The target is guanylate kinase from Enterococcus, the enzyme that phosphorylates GMP to GDP. The binding site spans a stretch of strand and loop and the neighboring helices, and the binder is a nanobody (VHH).

Target sequence: MNHCYLFIGPSGSGKTTLAEKAFNPEQKIISYTTRAPRENEEHGRDYYFVSKKEFKQMVNHDQFAEYDVYDDHFYGIAKSTLSEALAIGDCYDPITTTGFINLYRVFGEQMVPIWINISRETMITRLEKRASAGDLERRLAIFQEDQESLERLKKFPNLIEIDGETSLDSMLSQLRQALK

Starting binder: QVQLQESGGGLVQAGGSLRLSCTTSGLRSPIVILSWFRQAPGEEREFVGAINTVVERTDYADSVEGRFTISRDNAKNTFYLQMNSLKTEDTAVYYCARSLSIIGFSRDPDDMEVWGQGTQVTVSS

Folding the sequences together gives this model.
């Protein structure tokens, strides 16, 4: 049975970096978004870039397994995208706790949550090099919300927990051991 | 933290109308599905209705269909429950809640991610 490995944790947890080191780029789930492509982003590689009208049509036709609104733009993971990826092999995506739970309700145990635990202090330290003060405050609010949702995540018997206070190489070793 | 605050409850005579508000604050992103529930004394929380903000579609419990309407004020990040033709059976504490599921509307209280504190509605005969 092929699996989708869903990396969960706040900004600064290293979830994207760990995922990219553990998996090939072709294994990443490509989300739909209504925001405009940024410089060096490509349709079908980074996102499927669609209009709000097209996105809403997909919602009305029950085509998403998960979708959300962020910064006045829509983001979603299509059911067909996951079904097709799982038919080929293992896949991965960084995601929120809520996003994982929604995917699990559609696809069940093929959705494997990987929780990367860091302290608030570690998150602040890792983000101070790159964030404005306003950006930091927003990220801390997201951190708190994700930590408050962790109890729901622990109800899933296939949860993999990674100690994000350790080096990237240590986190990768922990992940590879858990996947054996 | 995500906060939901209900307001607008009170005492109203049967046949009357009342509008509840659910004000959101501290959100990192807008709510996709907002649900209303109610709880009478000694009862479990009962689904009233929900709105999907992406496509602006609603779902209502049979007991309130045609009498209650859910709407949203995007400029204020506020959701409304307009209750018309109120009956004594509508007496309850009313809650708004952020839904966890987006596969379709869930009527299960256990599928709600965050709850407001509630506002009392009392319908007298």

All structures and outcomes here are computed predictions for the interface, not measurements. Numbering runs sequentially along each chain, without an antibody scheme. Each candidate is compared with the parent sequence, meaning the best design up to that point.

What p.Arg28Thr + p.Arg57Gln does is reduce predicted binding. In the parent sequence, CDR1 Arg28 forms salt bridges with target Glu145 and Asp146, and CDR2 Arg57 hydrogen-bonds to target Asn60. The candidate has no reliable pose, so loss of these polar links is only a plausible cause.

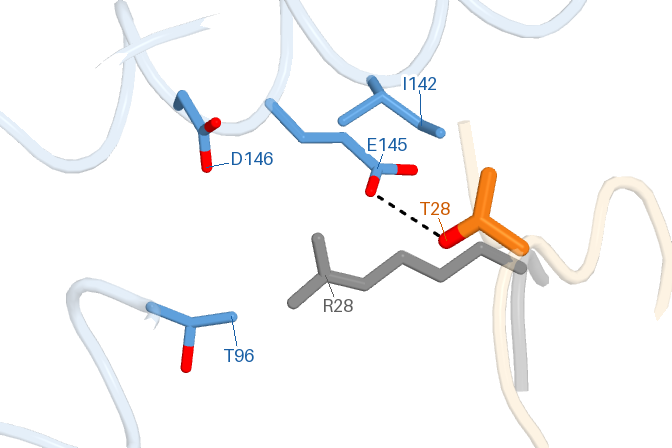
The p.Arg28Thr substitution, old side chain gray and new orange, with target Ile142, Glu145 and Asp146 in blue. Each close-up shows one of several predicted models, with close polar atoms joined by dashes; the text counts only contacts that most of the models share.

With p.Leu100Ile + p.Ile103Leu in CDR3, the nanobody is predicted to bind better than the parent sequence. Residue 100 still rests against target Ile101 and keeps its backbone hydrogen bond to target Asn102, but leaves target Thr98. Residue 103 stays against target Ala65. These contacts do not explain the gain. Both substitutions carry forward.

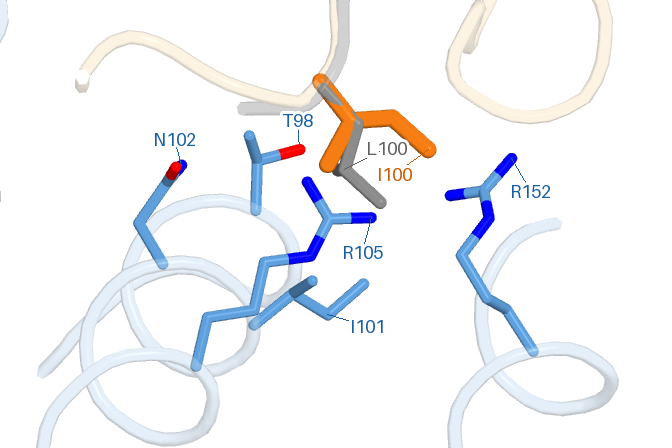
The p.Leu100Ile substitution with target Thr98, Ile101 and Asn102.

Taken on its own, p.Ile100Pro appears in the model to strongly disfavor binding. Packing on target Ile101 and the backbone bond to target Asn102 disappear, and binder Ile102 loses its backbone bond to target Tyr67. Proline lacks an amide hydrogen and restricts the backbone, which probably unsettles this part of CDR3.

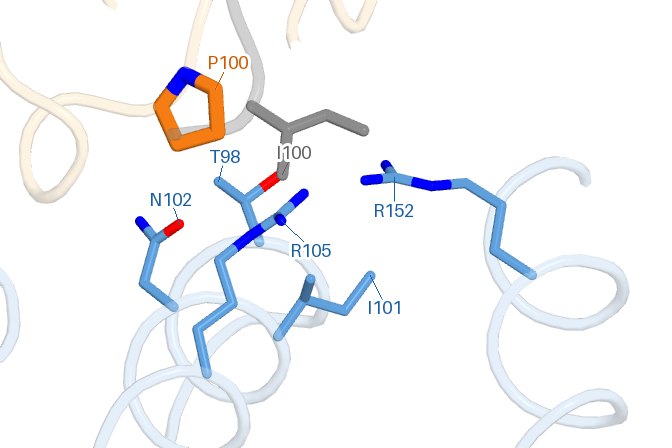
The p.Ile100Pro substitution with target Ile101, Asn102 and Arg105.

The next candidate is p.Arg28Thr + p.Ile102Ser. Predicted call: greatly reduced binding. Thr28 cannot keep the salt bridges to target Glu145 and Asp146. In CDR3, Ser102 still engages target Tyr67 but gives up isoleucine's contacts with target Glu66 and Asn102. Lost charge, lost nonpolar bulk or both could be responsible.

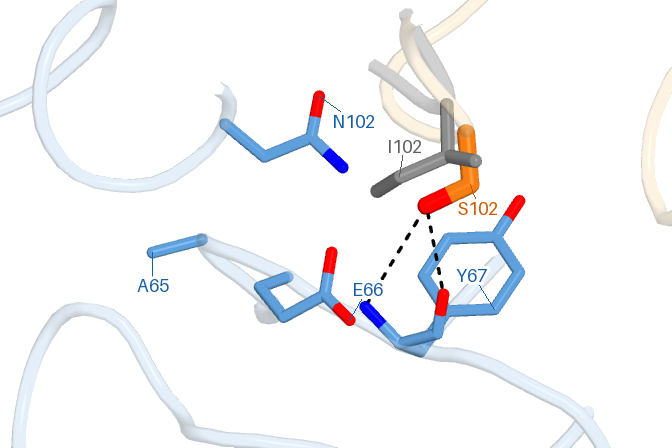
The p.Ile102Ser substitution with target Glu66, Tyr67 and Asn102.

What p.Val55Lys + p.Ile100Thr does is sharply lower predicted binding. No dependable pose emerges. CDR2 Val55 normally lies against target Lys56, Val59 and Asn60, so a lysine there may meet charge repulsion, while threonine offers target Ile101 less nonpolar surface.

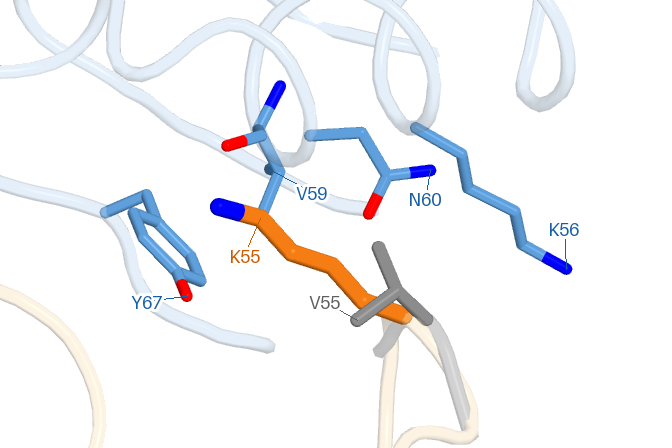
The p.Val55Lys substitution, laid onto the parent's pose, with target Lys56, Val59 and Asn60.

With p.Val55Trp + p.Leu103Lys, the nanobody is expected to be a far poorer binder than the parent sequence. Its placement is uncertain. Tryptophan may be too large for valine's spot by target Val59, and lysine brings a charge to where leucine covers target Ala65.

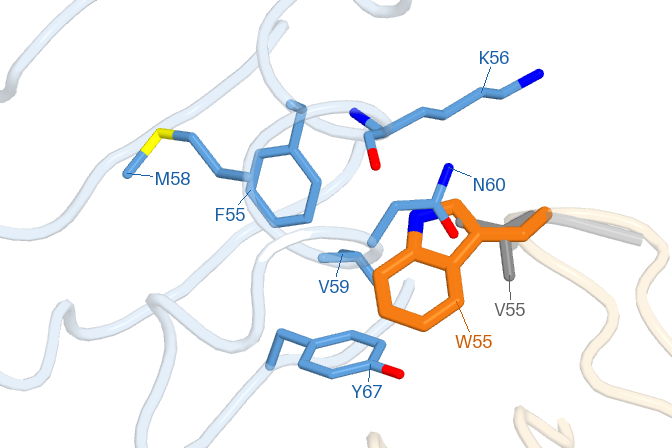
The p.Val55Trp substitution, laid onto the parent's pose, with target Lys56, Val59 and Asn60.

By itself, p.Val54Leu is predicted to strongly disfavor binding. CDR2 Val54 sits against the rings of target Tyr67 and Phe74, whereas the leucine candidate cannot be placed with confidence. Both side chains are hydrophobic, which suggests that size and shape matter here.

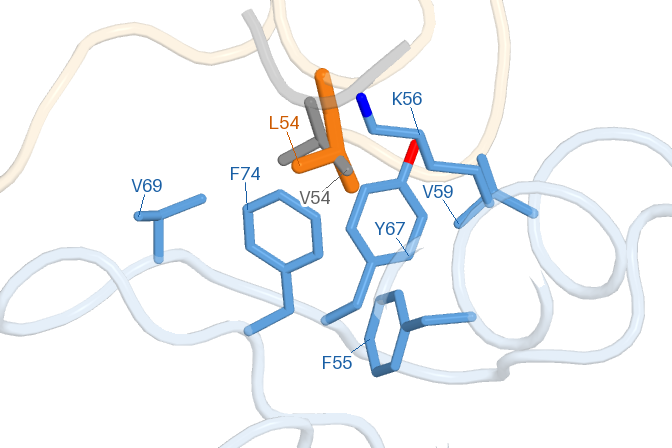
The p.Val54Leu substitution with target Tyr67 and Phe74.

For p.Asp111Leu, the predicted call is much weaker binding. CDR3 Asp111 forms a salt bridge with target Arg105, which leucine cannot do. That pairing probably helps anchor the loop, though the candidate gives no trustworthy pose to inspect.

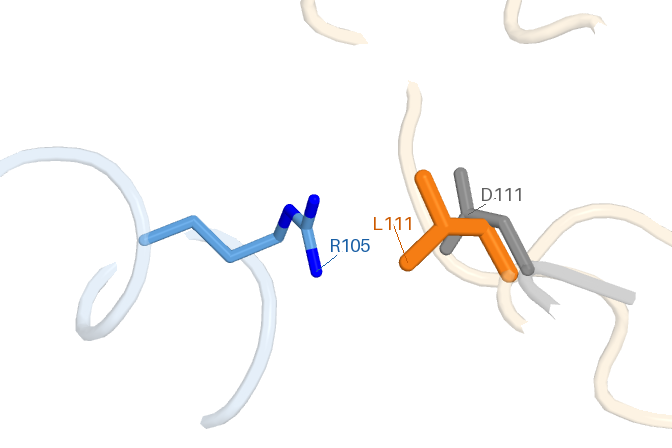
The p.Asp111Leu substitution with target Arg105.

What p.Gly26Ala + p.Glu113Tyr does is boost predicted binding. In CDR3, glutamate's hydrogen bond to target Thr98 gives way to a tyrosine that lies against target Thr98, Glu145, Ser149 and Arg152 and hydrogen-bonds to that serine. CDR1 residue 26 has no stable target contact in either form, so tyrosine's broader coverage is the likelier cause, although it is not tested alone. Both substitutions join the parent sequence.

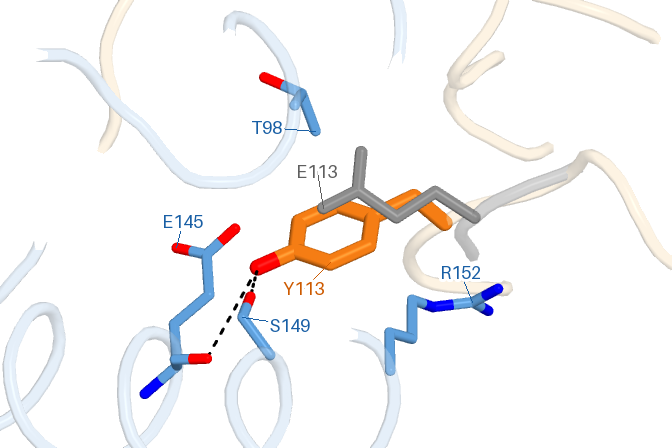
The p.Glu113Tyr substitution with target Thr98, Glu145, Ser149 and Arg152.

With p.Leu103Ile + p.Met112Arg in CDR3, predicted binding falls far below that of the parent sequence. There is no credible pose. The backbone of Met112 hydrogen-bonds to target Arg152, so an arginine here may be repelled. The return to isoleucine beside target Ala65 may also contribute.

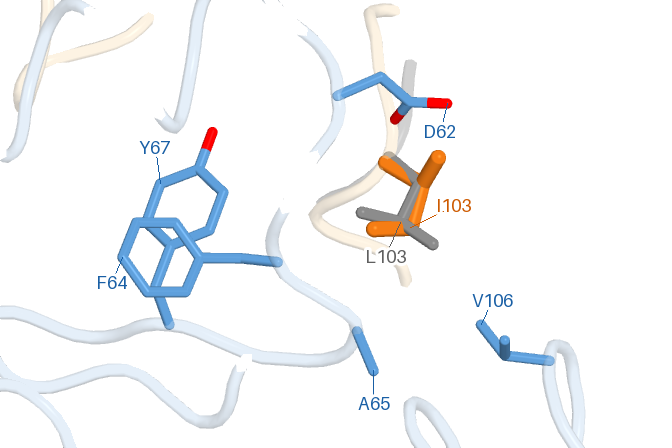
The p.Leu103Ile substitution with target Ala65, Tyr67 and Val106.

Taken alone, p.Ile100Tyr appears to weigh heavily against modelled binding. Tyrosine retains the contacts with target Ile101, Asn102 and Arg152, adding a hydrogen bond to that arginine and packing on target Thr98. The contacts do not account for the drop, though the ring may be hard to accommodate.

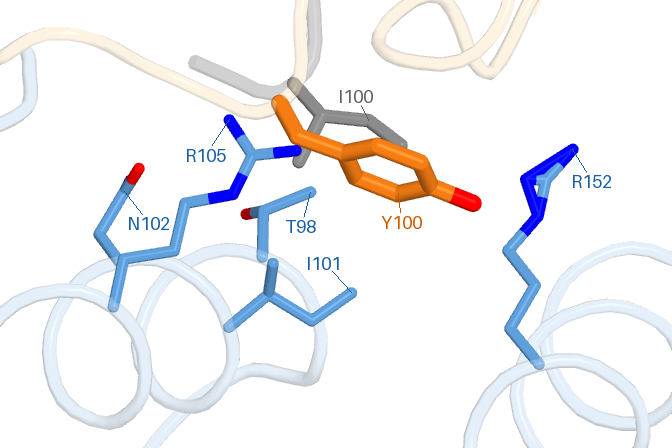
The p.Ile100Tyr substitution with target Thr98, Ile101, Asn102 and Arg152.

Next is p.Arg28His + p.Met112Glu. Predicted call: greatly reduced binding. His28 loses the salt bridge to target Glu145. Glu112 gains one with target Lys155 but forfeits the backbone bond to target Arg152, and binder Tyr113 comes away from target Thr98 and Arg152. The new charge pair apparently cannot offset these losses.

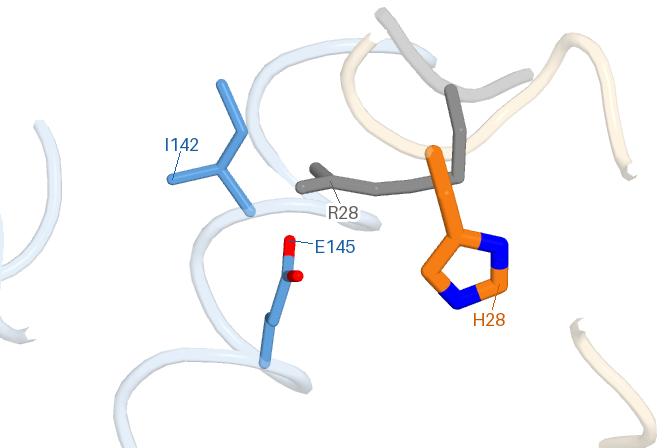
The p.Arg28His substitution with target Ile142 and Glu145.

What p.Pro30Gly does is strengthen predicted binding. In CDR1, proline simply rests on target Val69, while glycine makes a backbone-to-backbone hydrogen bond with it. Glycine's flexibility and free amide plausibly let the loop pair with the target strand. The substitution is kept.

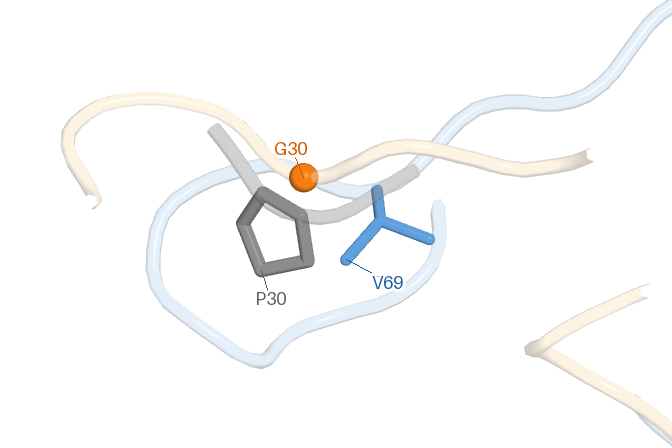
The p.Pro30Gly substitution with target Val69.

With p.Ser29Asn + p.Ile102Leu, the nanobody is modelled as a poorer binder than the parent sequence. CDR1 residue 29 trades packing on target Tyr70 for a hydrogen bond to target Asp68. Leu102 loses contact with target Glu66 and the backbone bond to target Tyr67, and binder Leu103 leaves target Ala65. A looser fit along the strand may be the cause.

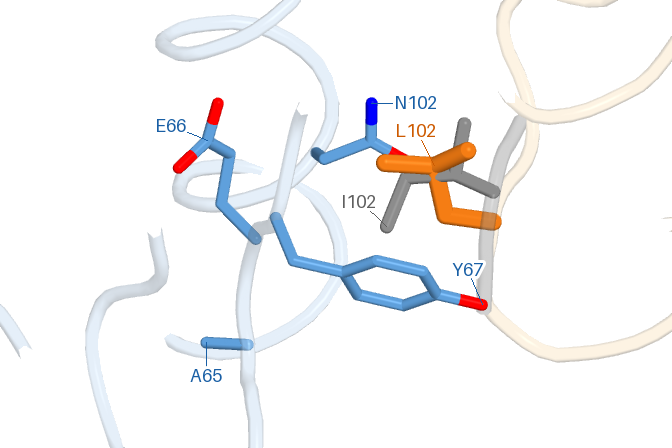
The p.Ile102Leu substitution with target Ala65, Glu66, Tyr67 and Asn102.

Taken as a pair, p.Ile100Leu + p.Asp110Leu appears roughly neutral for predicted binding. CDR3 residues 100 and 110 both lose touch with target Arg152, and binder Ile102 with target Asn102. Leu100 reaches target Thr98 and Arg105, however, and binder Val54 gains target Phe55. These shifts may cancel out, and the parent sequence stays as it is.

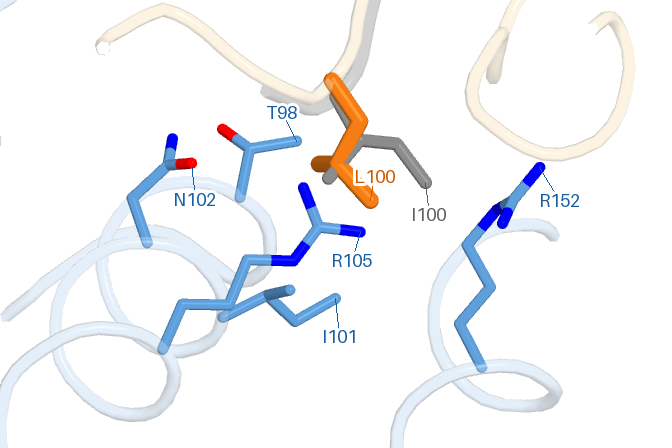
The p.Ile100Leu substitution with target Thr98, Ile101, Arg105 and Arg152.

For p.Ser29Thr + p.Ile100Trp, the predicted call is much weaker binding. Thr29 leaves target Tyr70 and only grazes target Val69. Trp100 keeps target Ile101 and Asn102 but exchanges target Arg152 for Thr98. The result echoes tyrosine at position 100, although either substitution could be responsible.

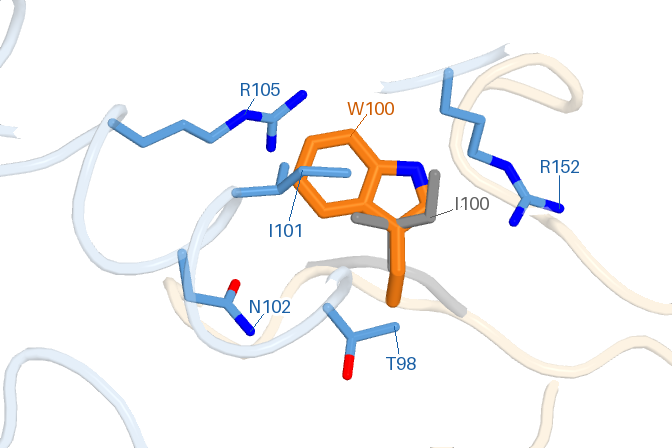
The p.Ile100Trp substitution with target Thr98, Ile101, Asn102 and Arg152.

What p.Arg28His + p.Val54Ser does is cut predicted binding sharply. The nanobody adopts a different pose, in which Ser54 has no lasting target contact. Arg28 only brushes target Asp71 in this parent sequence, so losing valine's packing on target Tyr67 and Phe74 is the more probable cause.

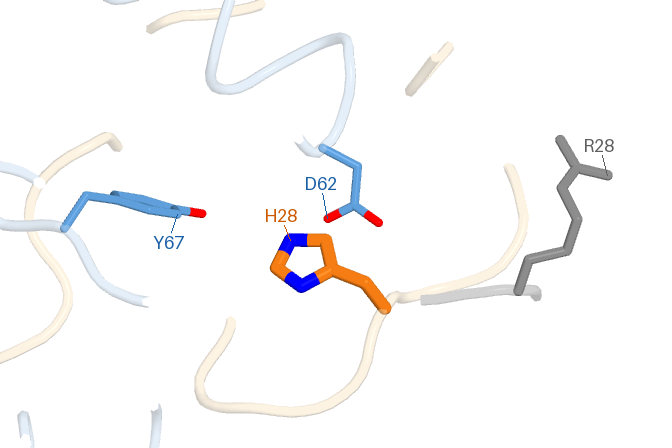
The p.Arg28His substitution, with the parent laid onto the new pose, beside target Asp62 and Tyr67.

The best design overall carries p.Gly26Ala + p.Pro30Gly + p.Leu100Ile + p.Ile103Leu + p.Glu113Tyr. It is predicted to bind far better than the starting binder, and its interface is modelled with confidence.

Final binder: QVQLQESGGGLVQAGGSLRLSCTTSALRSGIVILSWFRQAPGEEREFVGAINTVVERTDYADSVEGRFTISRDNAKNTFYLQMNSLKTEDTAVYYCARSISILGFSRDPDDMYVWGQGTQVTVSS

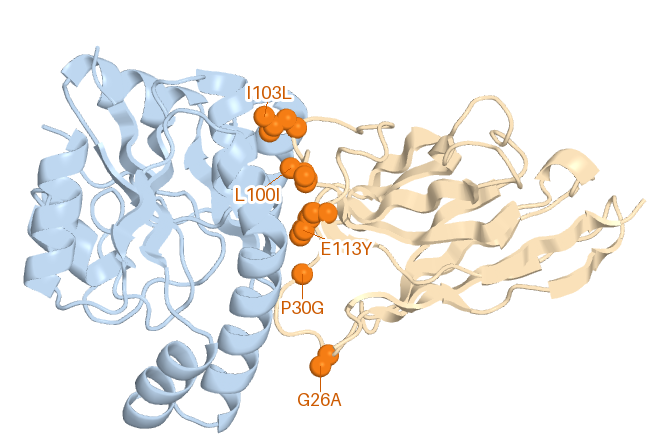
The final complex, with the target pale blue, the binder pale orange and side chains that differ from the start as orange spheres.

The predictions favor a binder that follows the target strand from Ala65 to Tyr70 closely. On the binder, this means a small Ser29, a flexible Gly30 that bonds through its backbone, a compact Val54 against the target's aromatic rings, and aliphatic Ile102 and Leu103. Binder Val32 and Asn52 also touch this strand but are never varied.

Against the target's helices, they favor binder Val55 and Arg57, isoleucine or leucine at 100 with its backbone free to hydrogen-bond, an acidic Asp111 facing target Arg105, and an aromatic Tyr113 on target Thr98. The backbones of binder Asp110 and Met112 hold target Arg152, and target Glu145 pairs with binder Arg98 in the final model.

They disfavor proline at binder positions 30 and 100, aromatic rings at 100, a longer or polar side chain at 54, and removal of the charge at 111. On evidence from paired substitutions only, they also disfavor serine at 102, bulk at 55, lysine at 55 or 103, and either charge at 112.